# Editing a nanobody against a YdhG-like domain-containing protein

The starting design is a 119-residue nanobody, modelled with all three of its CDR loops against a YdhG-like domain-containing protein.

Target sequence: MSKPAPNEQVTQHIAKMTPQVAQTMQAIREVILESSPEIDEHIKWNSPAFYYTGEMKAFDAKEYKRDLVVYNLRKNGSIMLVFPTGATINDTTGILEGNYTDGRRMITVTNITDLQNKKQALQTVIKQWLDLIEK

Starting nanobody: QVKLQESGGGLVQPGESLTLSCAVSVRGLWINDMGWYRQAPGKQREMVASIDFLGETDYLDSVKGRFTVSRDNTKNTVKLQMNSLKPEDTAIYYCNAKVGVDTDLVDYWGQGTQVTVSS

Every structure and binding verdict here comes from computation, not experiment. Residues are numbered sequentially along each chain, not by an antibody scheme.

In CDR1, Trp30 rests against target Trp45, Tyr64 and Arg104. In CDR2, Asp52, Glu56 and Asp58 form salt bridges with target Arg74 or Lys75, while Phe53 and Leu54 cover a patch that includes target Met80, Val82, Tyr100 and Met106. CDR3 lies along target Lys44 and Trp45. This design is the current lead, and each step is compared with the lead of the moment.

## Step 1: Trp30 to Phe and Thr103 to Glu

Changing Trp30 to Phe and Thr103 to Glu is predicted to be severely damaging. The pair shrinks a CDR1 aromatic and alters a CDR3 residue touching target Lys44. No reliable pose emerges, and neither edit can be blamed separately.

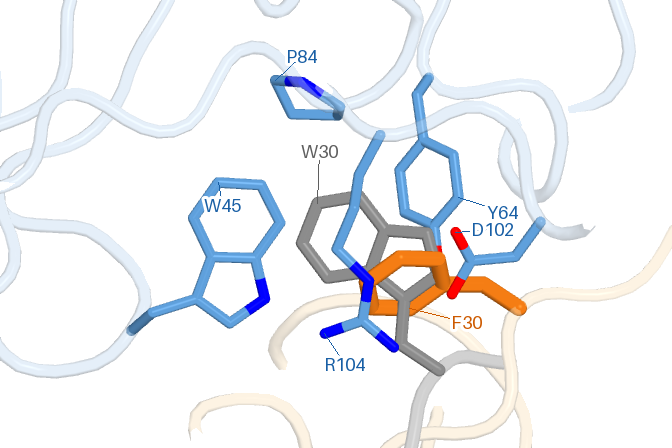
Trp30 to Phe, with the old side chain gray, the new one orange, and target Trp45, Tyr64, Pro84, Asp102 and Arg104 blue. In every panel, a dashed line is a polar contact in that particular model; the text counts only contacts that most of the models share.

## Step 2: Trp30 to Glu

Trp30 to Glu is predicted to diminish binding sharply. The variant cannot be placed with confidence, but a carboxylate is probably a poor substitute for a ring against target Trp45 and Tyr64.

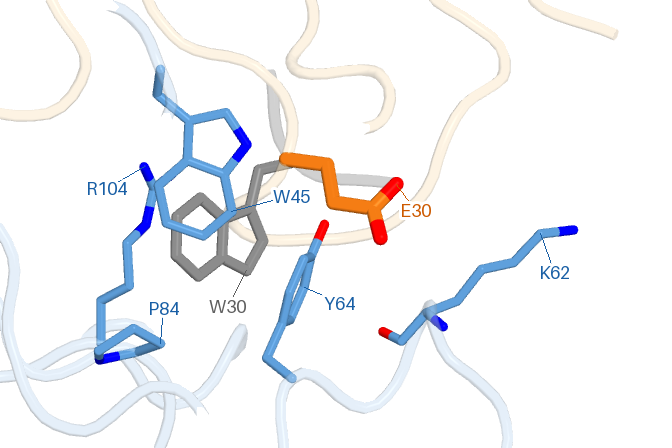
Trp30 to Glu, overlaid on the earlier pose near target Trp45, Tyr64 and Arg104.

## Step 3: Leu105 to Arg

Editing Leu105 to Arg is predicted to destabilize the complex greatly. This CDR3 leucine leans on target Trp45. The new pose is uncertain, though a charged side chain may spoil that nonpolar contact.

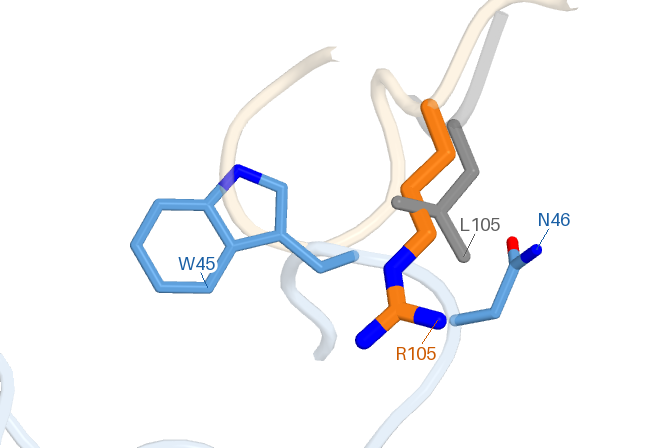
Leu105 to Arg, overlaid on the earlier pose beside target Trp45 and Asn46.

## Step 4: Leu105 to Pro

Leu105 to Pro is predicted to be highly deleterious. No dependable pose results; proline may both fall short of target Trp45 and distort the loop.

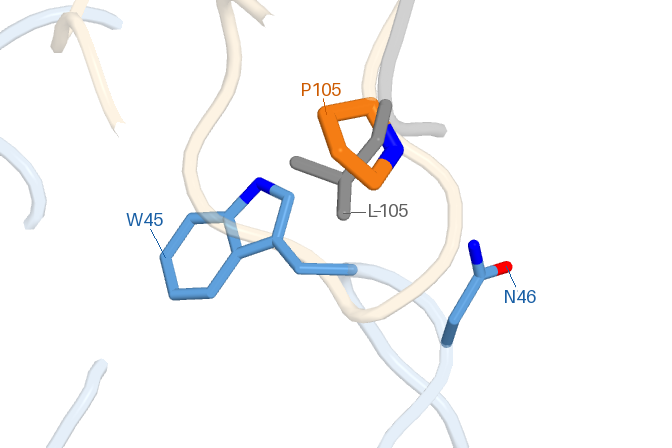
Leu105 to Pro, overlaid on the earlier pose beside target Trp45 and Asn46.

## Step 5: Gly28 to Ala and Leu105 to Val

Together, Gly28 to Ala and Leu105 to Val are predicted to diminish binding greatly. Gly28 in CDR1 only grazes target Lys62 and Tyr64. Alanine might restrict that loop, or valine might be too short for target Trp45, but the pose is unresolved and the effects are inseparable.

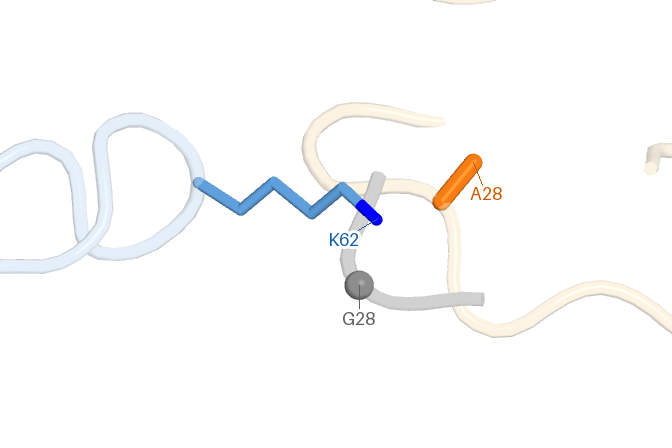
Gly28 to Ala, overlaid on the earlier pose near target Lys62.

## Step 6: Asp52 to Asn and Asp104 to Glu

Combining Asp52 to Asn with Asp104 to Glu is predicted to be damaging. Asparagine lacks the charge that pairs with target Arg74, whereas Asp104 in CDR3 merely brushes target Trp45. The lost charge is a plausible cause, unproven with two edits and no trustworthy pose.

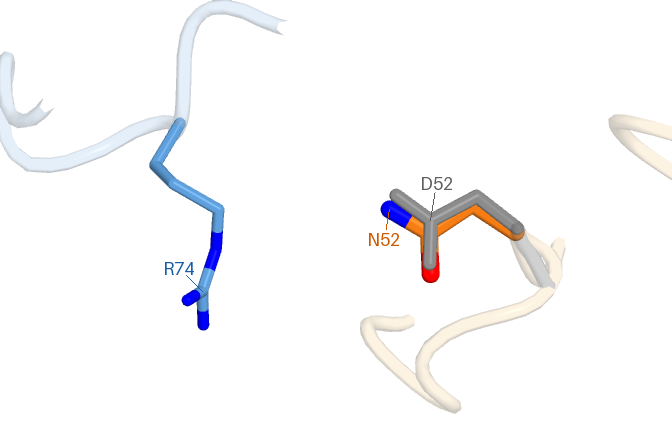
Asp52 to Asn beside target Arg74.

## Step 7: Trp30 to Glu and Glu56 to Gln

Trp30 to Glu with Glu56 to Gln is predicted to be strongly deleterious. Glutamine gives up a salt bridge to target Arg74, and the placement becomes uncertain. Since Glu30 alone is already very costly, this says little about position 56.

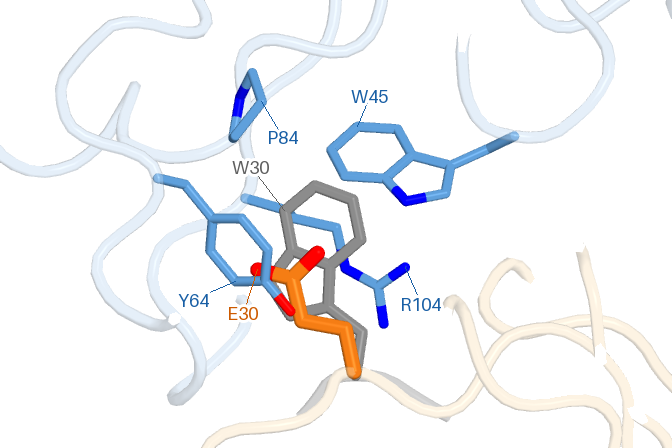
Trp30 to Glu, overlaid on the earlier pose near target Trp45, Tyr64, Pro84 and Arg104.

## Step 8: Arg27 to Glu

Switching Arg27 to Glu is predicted to destabilize the complex severely. This CDR1 arginine sits near the similarly charged target Lys62, so reversal looks attractive, yet no reliable pose is found. The contacts do not explain the result.

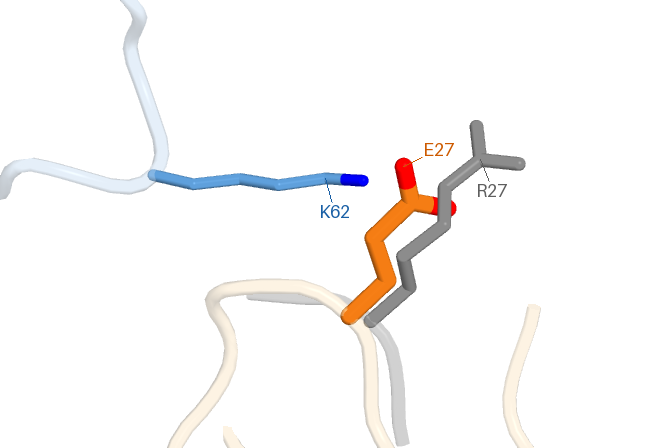
Arg27 to Glu near target Lys62.

## Step 9: Trp30 to Lys and Thr103 to Tyr

Trp30 to Lys plus Thr103 to Tyr is predicted to be very damaging. The pose is unresolved. A positive charge replacing the ring near target Arg104 could contribute, as could extra bulk beside target Lys44.

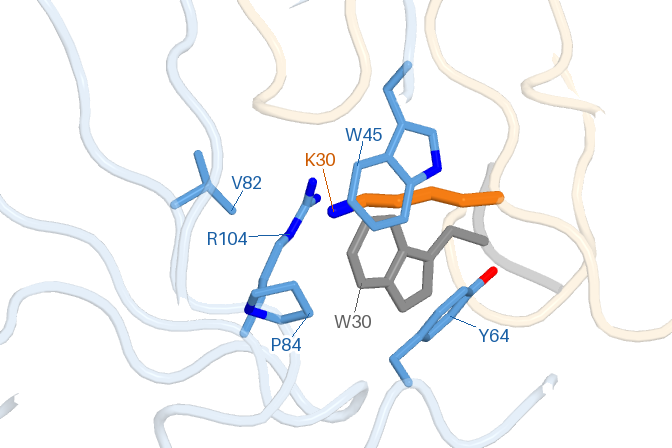
Trp30 to Lys among target Trp45, Tyr64, Val82, Pro84 and Arg104.

## Step 10: Thr103 to Ala

Trimming Thr103 to Ala is predicted to diminish binding. Threonine touches target Lys44 and shares a backbone hydrogen bond with target Trp45. Alanine, which yields no dependable pose, may offer too little to the lysine.

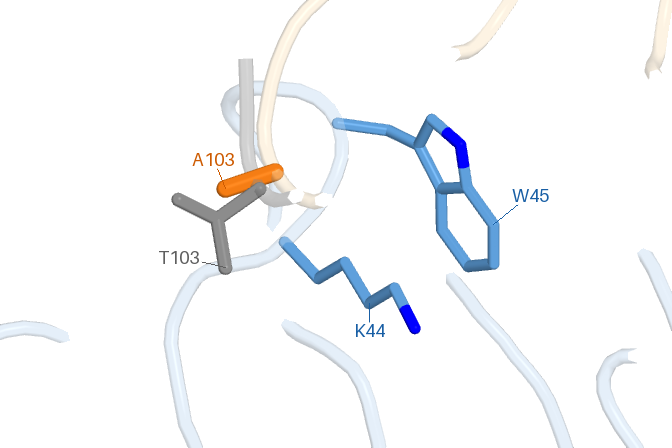
Thr103 to Ala beside target Lys44 and Trp45.

## Step 11: Thr103 to Trp

Thr103 to Trp is predicted to be deleterious. Placement is again uncertain, suggesting that more surface alone does not suit the spot beside target Lys44.

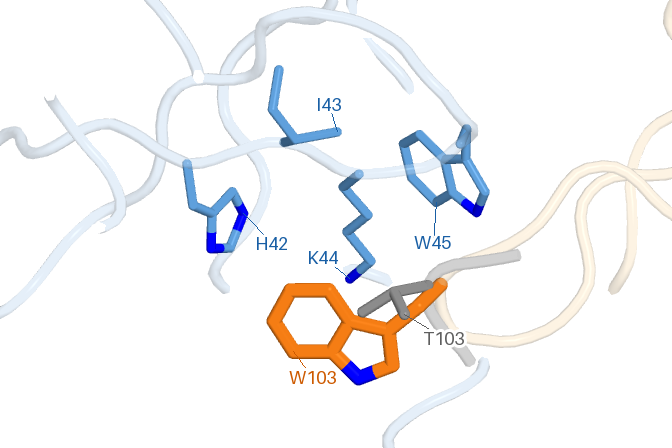
Thr103 to Trp along target His42, Ile43, Lys44 and Trp45.

## Step 12: Asp52 to Glu

Lengthening Asp52 to Glu is predicted to be severely damaging. The charge survives but a credible pose does not, so the salt bridge to target Arg74 may depend on aspartate's shorter reach.

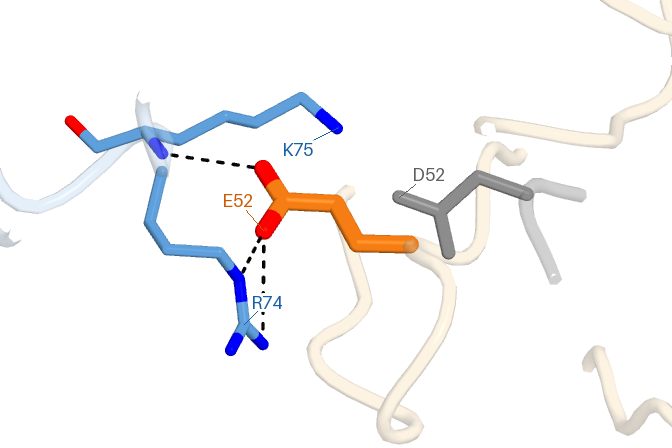
Asp52 to Glu near target Arg74 and Lys75.

## Step 13: Gly28 to Arg and Trp30 to Phe

Gly28 to Arg with Trp30 to Phe is predicted to boost binding, and both edits enter the current lead. Phe30 keeps the contacts with target Trp45, Tyr64 and Arg104 and adds target Pro84 and Asp102. Arg28 only skims target Lys62, Glu63 and Tyr64. Neither edit earns sole credit, and the contrast with step 1 shows that what accompanies Phe30 matters.

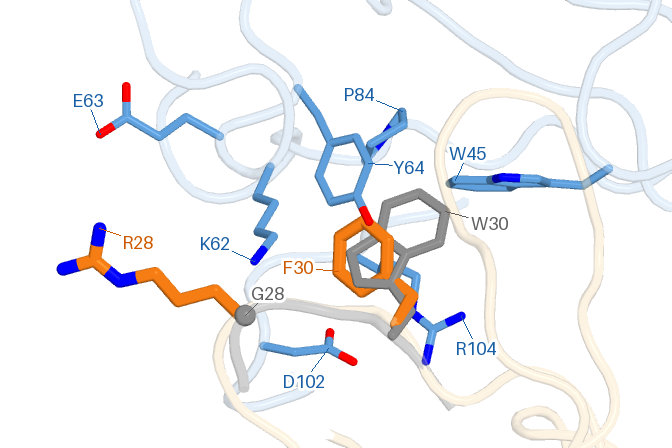
Gly28 to Arg and Trp30 to Phe near target Trp45, Lys62, Glu63, Tyr64, Pro84, Asp102 and Arg104.

## Step 14: Thr103 to Asp

Thr103 to Asp is predicted to be advantageous and is carried forward. Aspartate retains the packing against target Lys44 and the backbone bond to target Trp45, while adding a salt bridge to that lysine. The binder's Asp102 also gains a backbone hydrogen bond to target Lys44. A compact acid apparently supplies the charge pairing that alanine and tryptophan lack; the glutamate of step 1 may be too long, but it was not tested alone.

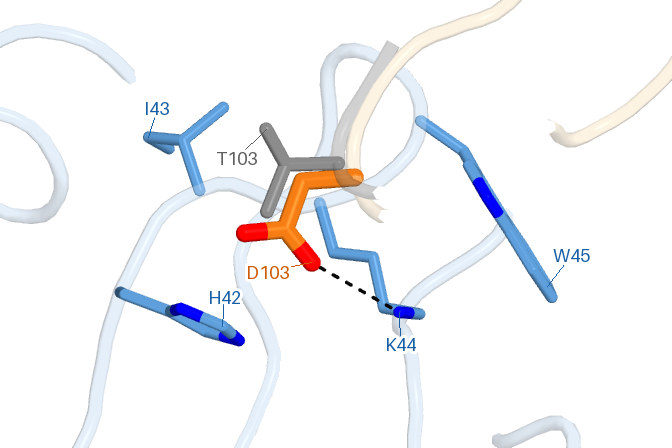
Thr103 to Asp along target His42, Ile43, Lys44 and Trp45.

## Step 15: Arg28 to Val

Arg28 to Val is predicted to diminish binding sharply. In the current lead, Arg28 now forms a salt bridge with target Asp60 and rests on target Lys62; valine makes no lasting contact. Binder Leu29 moves from target Lys62 to target Tyr64 and Asp102, Phe30 loses target Asp102, and binder Asn32 loses its hydrogen bond to target Arg104. Arginine therefore seems to help position CDR1.

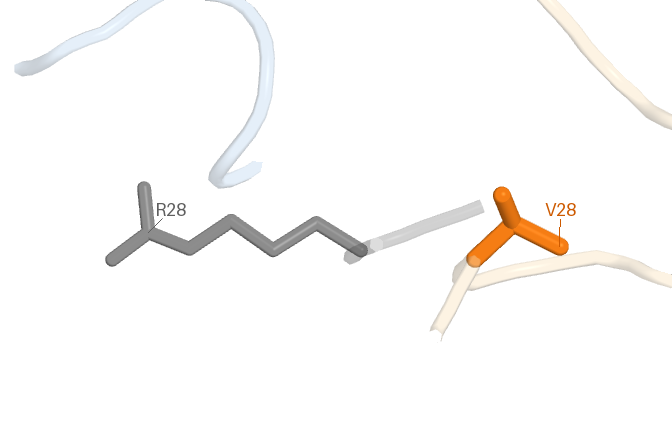
Arg28 to Val, with the old binder overlaid on the new pose and no target residue near enough to draw.

## Step 16: Leu54 to Pro

Leu54 to Pro is predicted to stabilize the complex and joins the current lead. Proline keeps leucine's contacts with target Arg74 and Met80 but gives up target Tyr100 and Met106. In the binder's framework, Asn73 now meets target Tyr100, while Arg71 approaches the like-charged target Arg104. These mixed changes do not clearly explain the gain; proline may stiffen CDR2 in a useful shape.

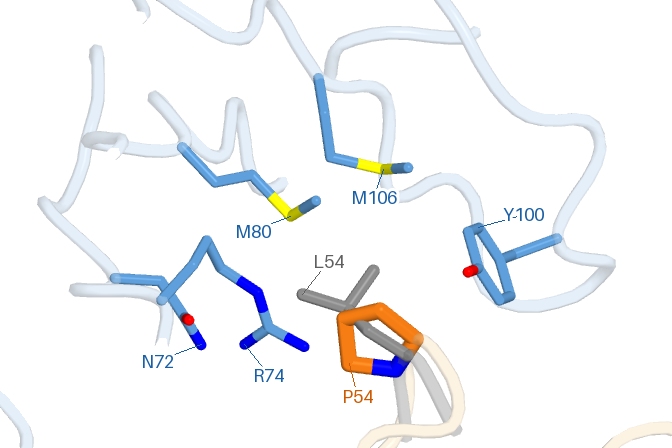
Leu54 to Pro among target Asn72, Arg74, Met80, Tyr100 and Met106.

## Step 17: Glu56 to Arg

Changing Glu56 to Arg is predicted to be highly deleterious. Glutamate pairs with target Arg74 and hydrogen-bonds to the backbone of target Lys75. Arginine loses both bonds and sets positive charge against Arg74, which probably outweighs a new contact between binder Phe53 and target Met80.

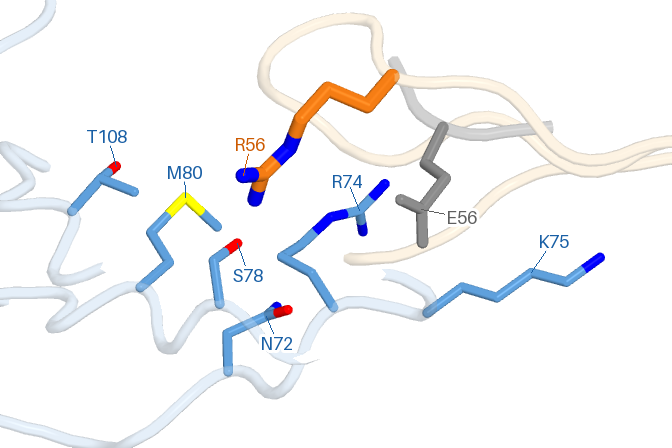
Glu56 to Arg near target Asn72, Arg74, Lys75 and Met80.

## Step 18: Leu29 to Glu

Leu29 to Glu is predicted to be neutral, so the current lead keeps leucine. Glutamate preserves this CDR1 contact with target Lys62 and adds a salt bridge to it, but binder Asp102 loses its backbone hydrogen bond to target Lys44. The changes may roughly cancel.

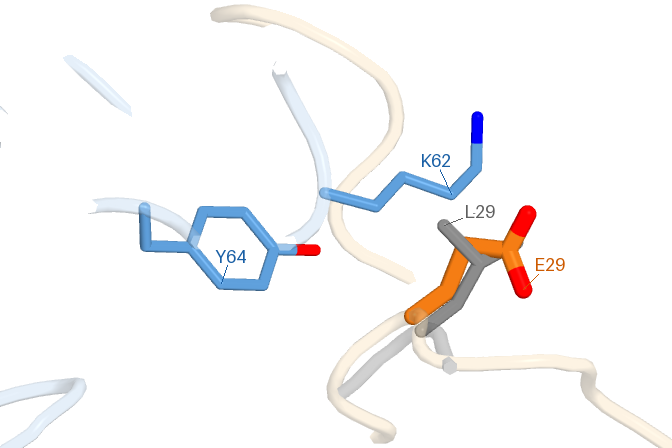
Leu29 to Glu beside target Lys62 and Tyr64.

## What this target wants from a binder

The best design carries Gly28 to Arg, Trp30 to Phe, Leu54 to Pro and Thr103 to Asp. Its interface is confidently modelled, and it is predicted to bind far better than the start.

Final sequence: QVKLQESGGGLVQPGESLTLSCAVSVRRLFINDMGWYRQAPGKQREMVASIDFPGETDYLDSVKGRFTVSRDNTKNTVKLQMNSLKPEDTAIYYCNAKVGVDDDLVDYWGQGTQVTVSS

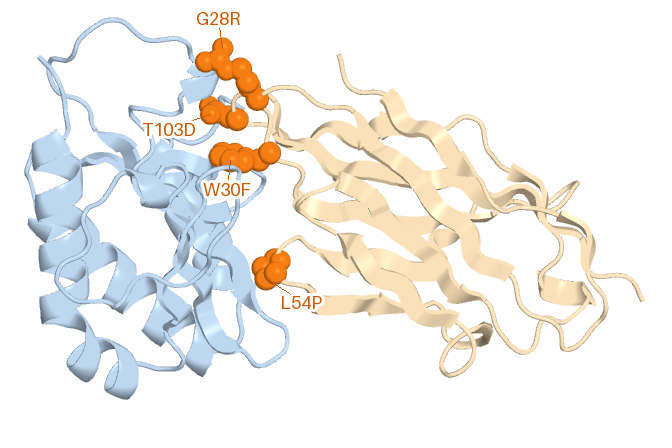
The final complex, with the target pale blue, the binder pale orange and the changed side chains as orange spheres.

In CDR1, the predictions favor an aromatic at position 30, against target Trp45, Tyr64 and Arg104, together with arginine at 28, which ultimately pairs with target Asp60 and Glu63. In CDR2, they favor a short acid at 52 and glutamate at 56 facing target Arg74, with proline at 54. Binder Phe53 and Asp58 also make contacts but were never varied. In CDR3, they favor aspartate at 103 for target Lys44 and leucine at 105 for target Trp45.

They disfavor charged residues at binder position 30, glutamate at 27 or 52, valine at 28, arginine at 56, alanine or tryptophan at 103, and arginine or proline at 105. Charge matching is a useful guide on this surface, but its predicted value appears to depend on side-chain length and loop shape.